Fitting a minibinder to a Nocardia GAF domain protein

How do you cover a surface where oily side chains sit right beside charged ones? Nonpolar groups benefit from being shielded from water, while charges are costly to bury without a partner. That is the problem posed by a mostly helical site on a GAF domain-containing protein from Nocardia, which mixes leucines, a methionine and a tryptophan with glutamates, histidines and arginines. All structures and binding effects here are computed predictions, not experimental findings.

The target sequence is: MHSDPPGRAGVSPVSAAGVAALLRALPGSPMAGVTAHGSTVLEIVAATTHRARMVEEAQLLHPDSPAREAAATGVPIVITDLADSSRWPGCGAELRLWGVQAVQCQPLSDDDGAVVGVLSIYTPAANVLTEELADALHPVCRCATDLLQIRRRNPPRLRRE

The starting 92-residue minibinder is: MSEEELEEVEELVEKFRKKARKNIKKLRKKLKKPDVDLEKLEKEADKYHEKRFKERVEIFKKTKDKKILDKAYNVAMEFGKVQLAIWDKMEE

Computed backbone of the complex, before any changes:
Amino acid sequence: MHSDPPGRAGVSPVSAAGVAALLRALPGSPMAGVTAHGSTVLEIVAATTHRARMVEEAQLLHPDSPAREAAATGVPIVITDLADSSRWPGCGAELRLWGVQAVQCQPLSDDDGAVVGVLSIYTPAANVLTEELADALHPVCRCATDLLQIRRRNPPRLRRE
Amino acid sequence: MSEEELEEVEELVEKFRKKARKNIKKLRKKLKKPDVDLEKLEKEADKYHEKRFKERVEIFKKTKDKKILDKAYNVAMEFGKVQLAIWDKMEE
């Protein structure tokens, strides 16, 4: 199977819909999303639910947020209980409005170590990350990273959806 | 930031706040009706949210001043509460 004709929709595992489906299959069915890291503004590429999209939007519209710190540092951000954290008072309050208590933001890095985006997981109760969730996260992060690299090479023309 | 640029940003914020509060009032009034079509109302709320989100992005591109951003943020939180009220009623 060397090459298929281009344009077969829905066959590629590397698509925004495919990433969203993988996020929905994560253990515990957390709210989750993927944002693309641009030079000035993060763009939402995938979200598991409508509420998850609202939470992703909250992270974009504050000058400081867990996702922004993960992107800037290349280091994962894990907040086991937003009520105990004062690091992001505006963003944190907006996340809690949507029912989020715990947040994990995984920076997504290309082969050169440059951050191309962030995968975020949100849960409604203070949680300890399970080994099952951590194991499931690795392949989803890789798939999301692949999607973001493809998008960067072939950017959507003036459209975001 | 120049005085002209500050006036421009503050005008954008006040337009956003006025439109968002108008949206909130309309949604709340419809939500109170005993025979409200919740699916239609949720779609209306999504349409408003999409427009208001684009406006918040434009404000954010022009300033990172917390005092100015908070004026938009506070009304956006009000809108979020209405969205949650609609979703909560849909789950009854």
């Amino acid at each position: 199977m060397h090459s298929d004709p281009p344009g077969r929709a829905g066959v590629s595992p590397v698509s925004a819909a495919g990433v969203a489906a993988l996020l929905r299959a994560l253990p515990g069915s957390p709210m989750a999303g993927v944002t693309a890291h641009g030079s000035t503004v993060l763009e939402i590429v995938a979200a598991t639910t409508h509420r998850a999209r609202m939470v992703e939007e909250a992270q974009l519209l504050h000058p400081d947020s867990p996702a922004r710190e993960a992107a800037a540092t290349g280091v994962p951000i894990v907040i086991t209980d937003l009520a105990d954290s004062s690091r992001w008072p505006g963003c944190g309050a907006e996340l809690r409005l949507w029912g989020v208590q715990a947040v994990q933001c995984q920076p997504l890095s290309d082969d050169d170590g440059a951050v191309v985006g962030v995968l975020s997981i949100y849960t409604p109760a203070a949680n300890v990350l399970t080994e099952e969730l951590a194991d499931a996260l690795h392949p989803v992060c890789r798939c999301a990273t692949d999607l973001l690299q493809i998008r960067r090479r072939n950017p959507p023309r003036l459209r975001r959806e | 930031m120049s005085e002209e640029e500050l006036e421009e940003v503050e005008e954008l914020v006040e337009k956003f706040r006025k439109k968002a509060r108008k949206n909130i009032k309309k949604l709340r009034k419809k939500l109170k009706k005993p025979d409200v079509d919740l699916e239609k109302l949720e779609k209306e709320a999504d349409k408003y949210h999409e427009k208001r989100f684009k406006e918040r992005v434009e404000i954010f591109k022009k300033t990172k001043d917390k005092k100015i951003l908070d004026k938009a943020y506070n009304v956006a939180m009000e809108f979020g509460k209405v969205q949650l009220a609609i979703w909560d009623k849909m789950e009854e």

The binder meets the target through its second and third helices. Each variant makes one edit to the best binder so far, called the working design, and is compared with it.

Binder L84, in helix 3, rests against target L97 and W98. Would the L84->F variant outcompete the working design? No, it is predicted to lose badly. No reliable bound arrangement emerges, so there are no contacts to interpret, though the rigid ring may be too bulky here. Leucine stays.

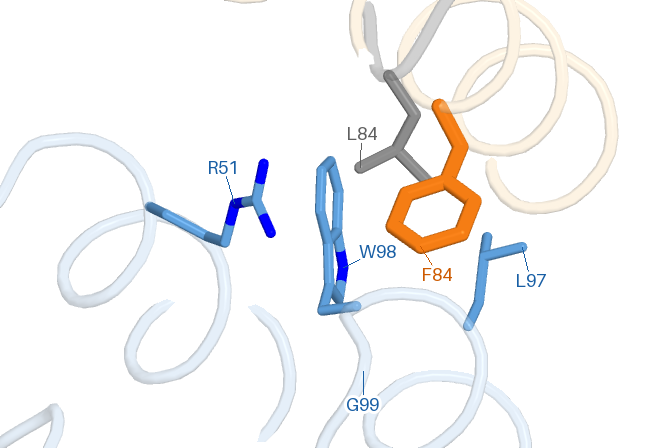
L84->F near target R51, L97, W98 and G99, with the old side chain in gray, the new one in orange and target residues in blue. Each close-up shows one of several predicted models, with close polar atoms joined by dashes; the description keeps to bonds found in a majority of the models.

In helix 2, binder E42 hydrogen-bonds to target H50. Would E42->I make the binder hold the target any differently? Yes, more weakly, by prediction. Isoleucine cannot form that bond and finds no stable contact, and binder K61 also loses touch with target V41. The missing polar link is a plausible cause, and E42 is kept.

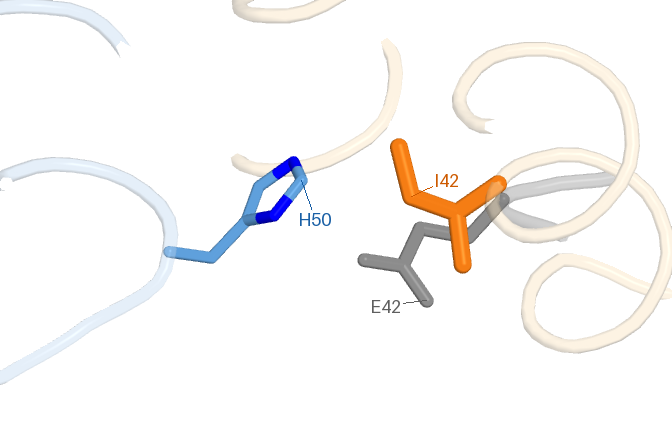
E42->I beside target H50.

Binder R56, also in helix 2, lies against target L61 and forms a salt bridge with target E94. Does R56->E weaken or strengthen the association? It is predicted to weaken it. Glutamate still reaches target L61, but the bridge is gone. Replacing an attractive charge pair with two acids probably accounts for the loss, so arginine remains.

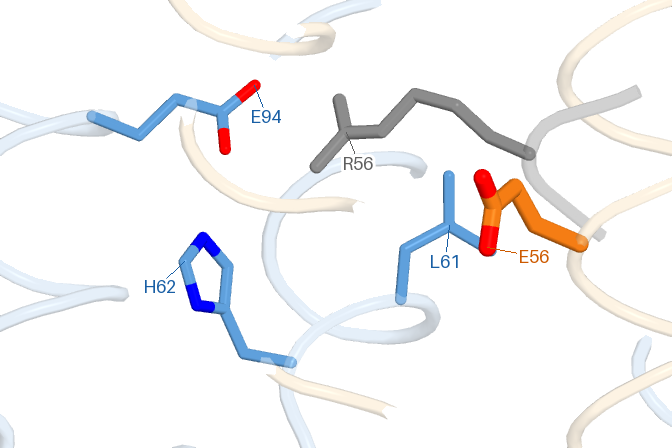
R56->E with target L61, H62 and E94.

One turn earlier, binder F53 presses on target E57 and L61. Does F53->A leave the target bound more firmly? No, far less firmly in the prediction, which cannot place the binder with confidence. Cutting the ring back to a methyl group likely leaves a gap in the interface. The edit is dropped.

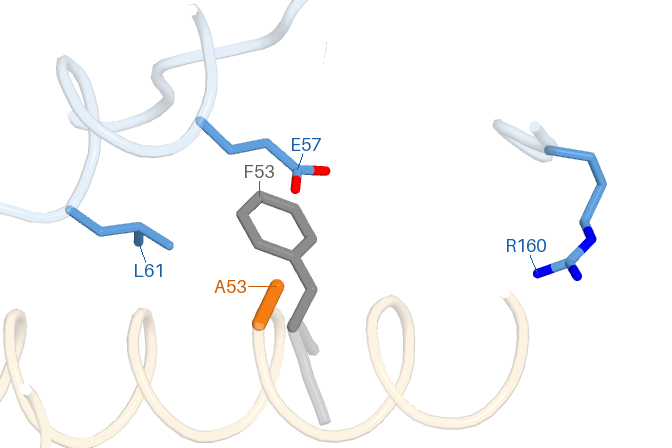
F53->A with target E57, L61 and R160.

Late in helix 2, binder F60 covers target L61, H62, P63 and R68, in and around a loop. Were the binder to carry F60->H, how would it fare? Far worse, the model predicts. Histidine touches target L61 and hydrogen-bonds to its backbone, but gives up the other contacts. The new bond apparently cannot repay the lost nonpolar coverage, and phenylalanine stays.

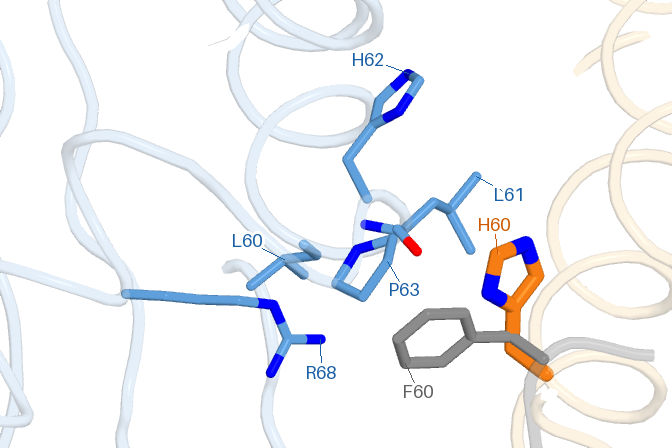
F60->H among target L60, L61, H62, P63 and R68.

Back at binder L84, against target L97 and W98, would L84->I outcompete the working design? Plausibly not; the two are predicted to be evenly matched. Isoleucine keeps both partners, although binder K61 parts from target V41 and binder K81 from target L97. An aliphatic side chain of the same size seems an adequate substitute, but with no gain, leucine is retained.

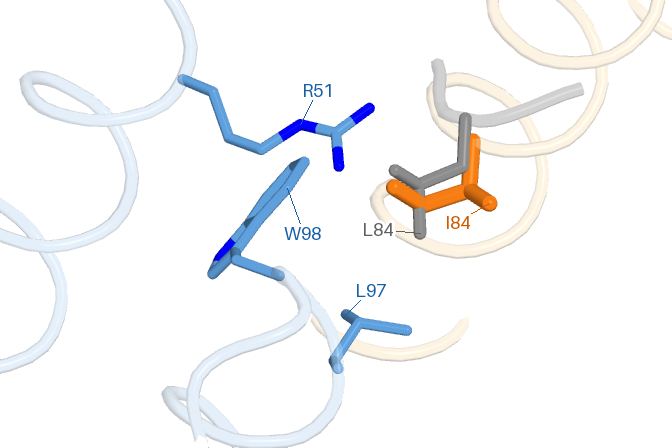
L84->I with target R51, L97 and W98.

Next door in helix 3, binder Q83 leans on target W98. Would Q83->I change how the binder holds the target? Yes, it is predicted to bind more strongly. Isoleucine touches the same tryptophan, so no new partner explains the gain. A hydrocarbon side chain may simply suit the indole ring better than a polar amide does. This variant becomes the working design.

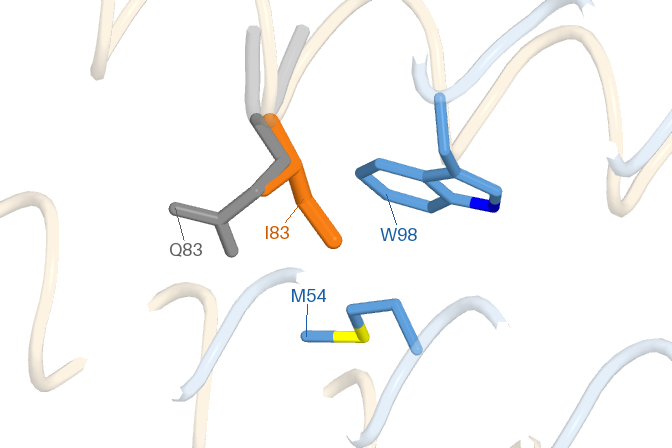
Q83->I with target M54 and W98.

With binder I83 in place, its neighbor L84 still meets target L97 and W98. Does L84->F weaken or strengthen the association in this setting? It greatly weakens the modelled association. The ring contacts target W98 and G99 but leaves L97. Binder I83 now reaches target M54, and binder E91 forms a salt bridge with target R51, which suggests that the helix shifts into a poorer fit. The edit is discarded.

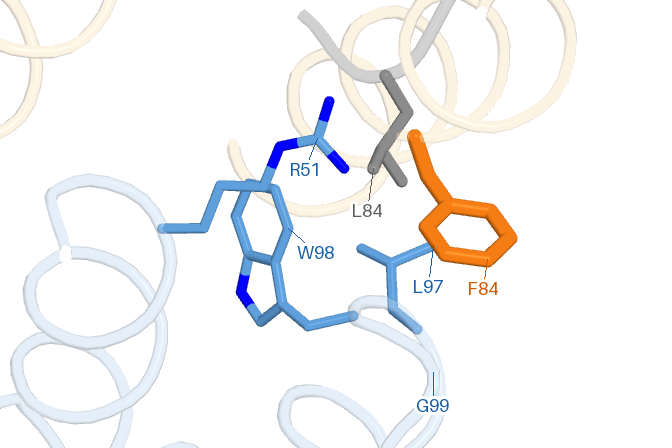
L84->F with target R51, L97, W98 and G99.

The ring of binder F53 lies across target L61 and the acidic E57. Does F53->R leave the target held more firmly than the working design does? No, less firmly, according to the prediction. Arginine lies along target E57 and forms a salt bridge with it, but lets go of L61. Covering that leucine appears to be worth more than the added charge pair, so F53 stays.

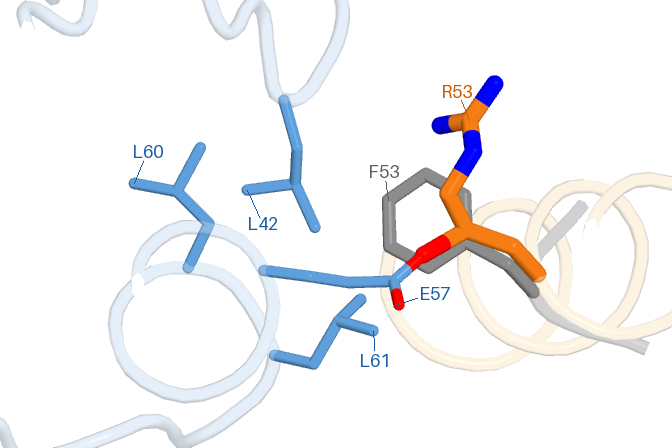
F53->R with target L42, E57, L60 and L61.

Binder E91, at the end of helix 3, has no consistent contact with the target in the working design. How would a binder carrying E91->L fare? It is expected to do far worse, and no dependable complex is found. The contacts do not explain this, though a longer-range attraction to target R51 might contribute. Glutamate is kept.

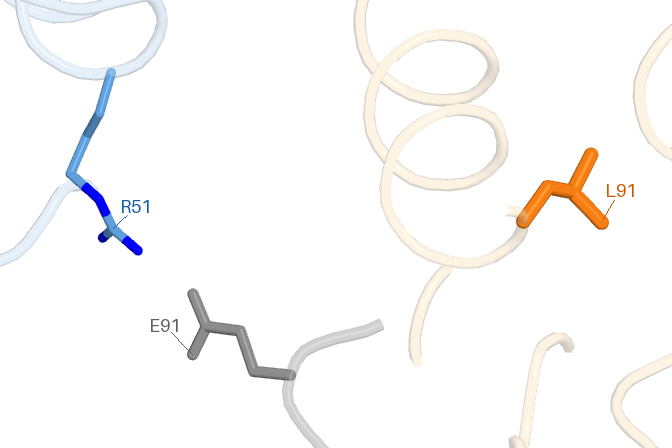
E91->L near target R51, with the variant overlaid on the earlier design's pose.

Two turns back along helix 3, binder L84 nestles against target L97 and W98. Which word fits the binding of the L84->H variant, stronger or weaker? Weaker, and by a long way in the prediction. Histidine keeps target W98 but loses L97. Elsewhere, binder H49 comes to touch target W98, binder I83 reaches target M54, and binder E91 forms a salt bridge with target R51. As with phenylalanine, a flat ring seems unable to cover both of leucine's partners, and this one also brings polarity to an oily patch. Leucine keeps its place.

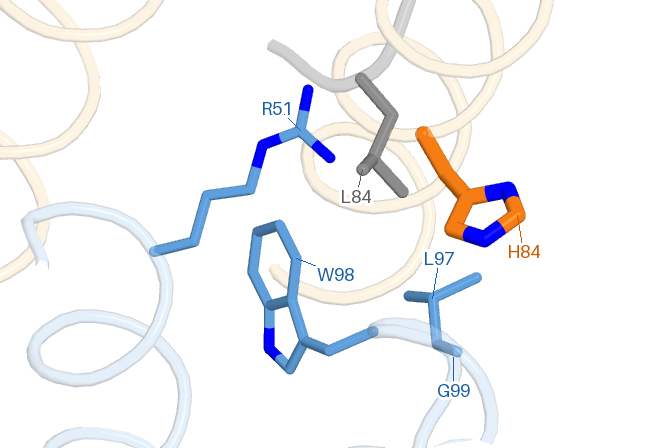
L84->H with target R51, L97, W98 and G99.

In helix 2, binder H49 sits against target M54 and hydrogen-bonds to target E57. Would H49->M beat the working design to the target? No, it is predicted to lose by a wide margin. Its placement on the target is uncertain, but flexible methionine probably cannot replace a ring that supplies both packing and a directional hydrogen bond. Histidine remains.

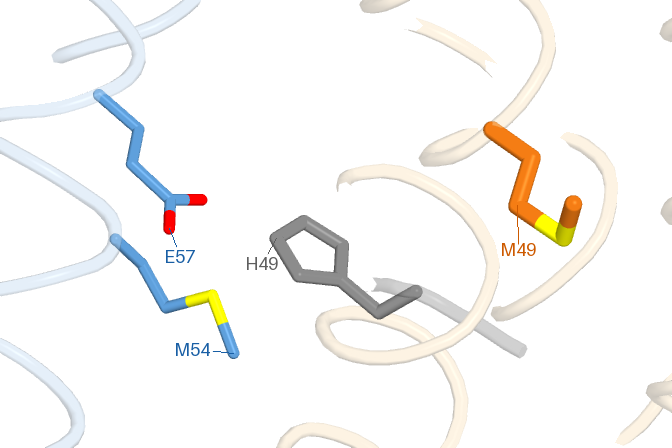
H49->M near target M54 and E57, with the variant overlaid on the earlier design's pose.

Binder V57, in the same helix, only grazes target L61. Would V57->I make any difference to binding? Yes, the computed binding is much weaker, with no well-defined docking position. Such a faint contact does not account for so large an effect, although even one extra carbon could crowd neighboring side chains. Valine stays.

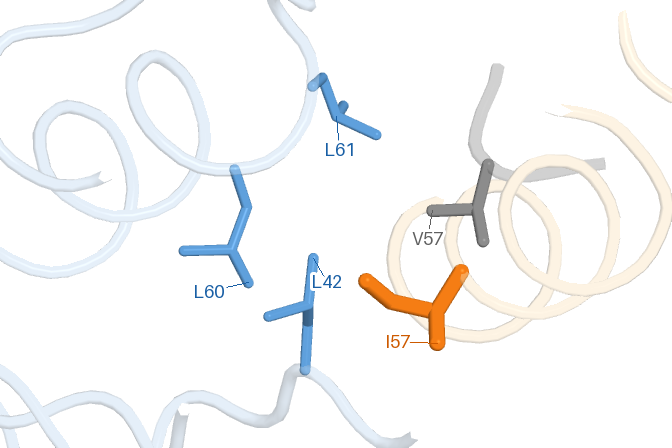
V57->I with target L42, L60 and L61.

Binder L84 fills the space next to target L97 and W98. Does L84->A strengthen or weaken the association? It sharply weakens it in the model. Alanine just brushes target L97 and no longer reaches W98. Binder I83 picks up target M54 and binder E91 pairs with target R51, but these apparently cannot make up for the missing nonpolar bulk. The edit is set aside.

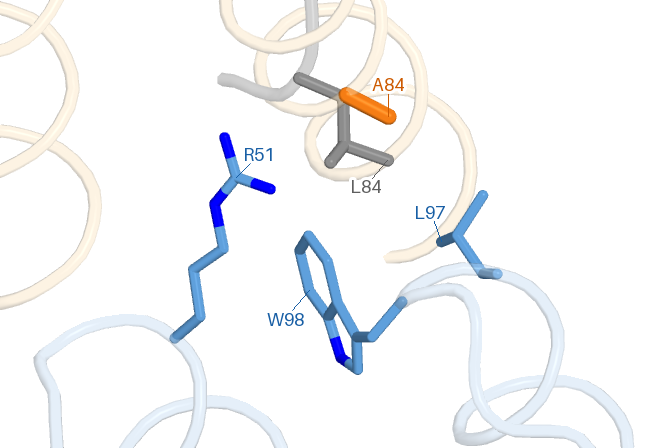
L84->A with target R51, L97 and W98.

Binder F60 spreads over target L61, H62, P63 and R68. Is the target bound more firmly after F60->M? No, it is predicted to be held about as firmly as before. Methionine keeps target L61, H62 and P63, and trades target R68 for target L60. This suggests that the position needs nonpolar surface but not necessarily a ring. The working design is unchanged.

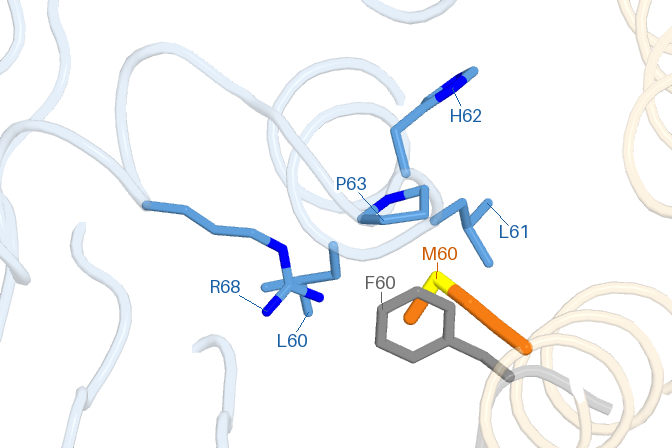
F60->M among target L60, L61, H62, P63 and R68.

Binder R56 combines contact with target L61 and a salt bridge to target E94. Were the binder to carry R56->L, how would it compare? Far worse, by prediction. Leucine keeps the contact with target L61 but cannot form the bridge. In helix 3, binder Y73 also leaves target G90 and E94, moving its packing and its backbone hydrogen bond over to target L61. That rearrangement may be why this edit looks costlier than glutamate did. Arginine stays.

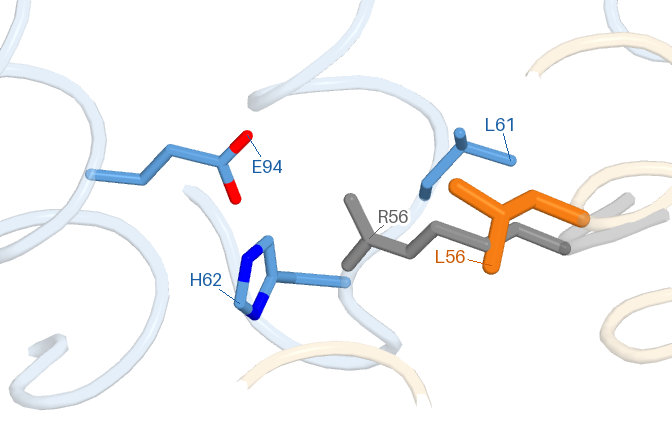
R56->L with target L61, H62 and E94.

Binder L84 has nonpolar partners in target L97 and W98. Would L84->D outcompete the working design? No, it is expected to fall far behind. Aspartate abandons both for a salt bridge with target R51, while binder I83 gains target M54. A short, charged side chain seems a poor cover for this oily patch, even with an opposite charge nearby. Leucine is kept.

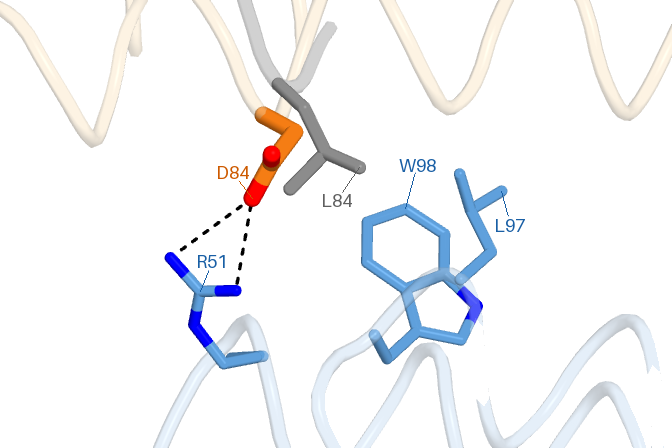
L84->D with target R51, L97 and W98.

Binder F60 still contacts target L61, H62, P63 and R68. Would F60->L alter the binder's grip? Yes, the predicted grip is stronger. Leucine retains target L61, H62 and P63 and drops R68. The contacts alone do not show why that helps, but leucine may fit the loop more neatly than a ring while being less floppy than methionine. The edit joins the working design.

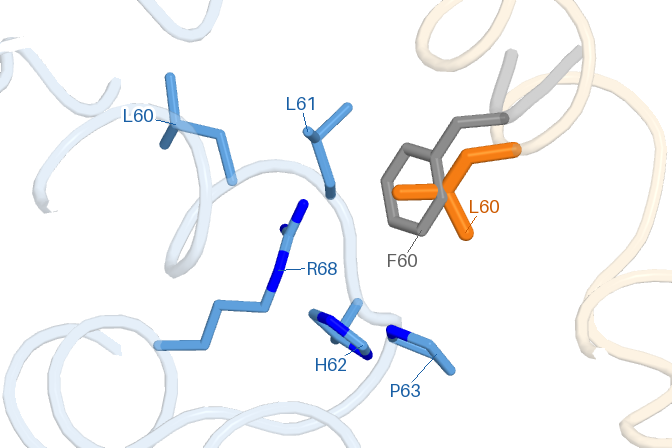
F60->L among target L60, L61, H62, P63 and R68.

The best design overall is F60->L/Q83->I, which is predicted to bind far better than the starting minibinder and has a confidently modelled interface.

Its sequence is: MSEEELEEVEELVEKFRKKARKNIKKLRKKLKKPDVDLEKLEKEADKYHEKRFKERVEILKKTKDKKILDKAYNVAMEFGKVILAIWDKMEE

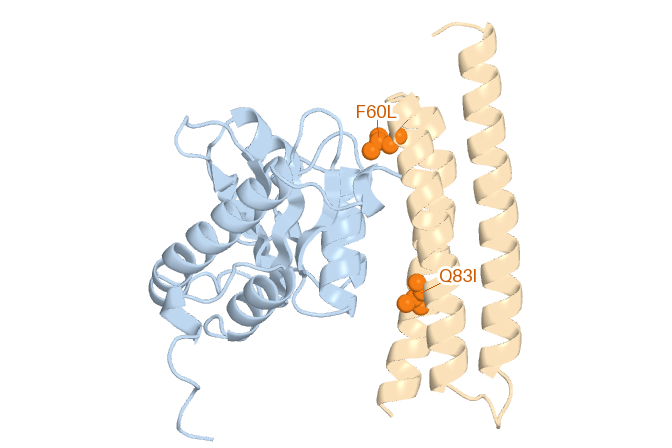
The whole final complex, with the target in pale blue, the binder in pale orange and the side chains changed by F60->L/Q83->I as orange spheres.

What does this target want from a binder? Along binder helix 2, the predictions favor a mix of polar and nonpolar groups: histidine at 49 to meet target M54 and E57, phenylalanine at 53 to cover target E57 and L61, and arginine at 56 to pair with target E94. Binder position 60 prefers a nonpolar side chain against target L61, H62 and P63, with leucine the best of those tried.

Along helix 3, they favor branched aliphatic side chains: isoleucine at 83 against target W98, and leucine or isoleucine at 84 against target L97 and W98. Binder D46, K64, L69, Y73, M77, K81 and W87 complete the modelled interface, but no variant tests them.

The predictions argue against rings, very small side chains or an acid at binder position 84, histidine at 60, and replacing H49, F53 or R56. They also favor leaving binder E42, V57 and E91 alone, despite their lack of firm contacts in the final complex. Above all, they disfavor giving up well-fitted nonpolar contact to gain a new salt bridge or hydrogen bond.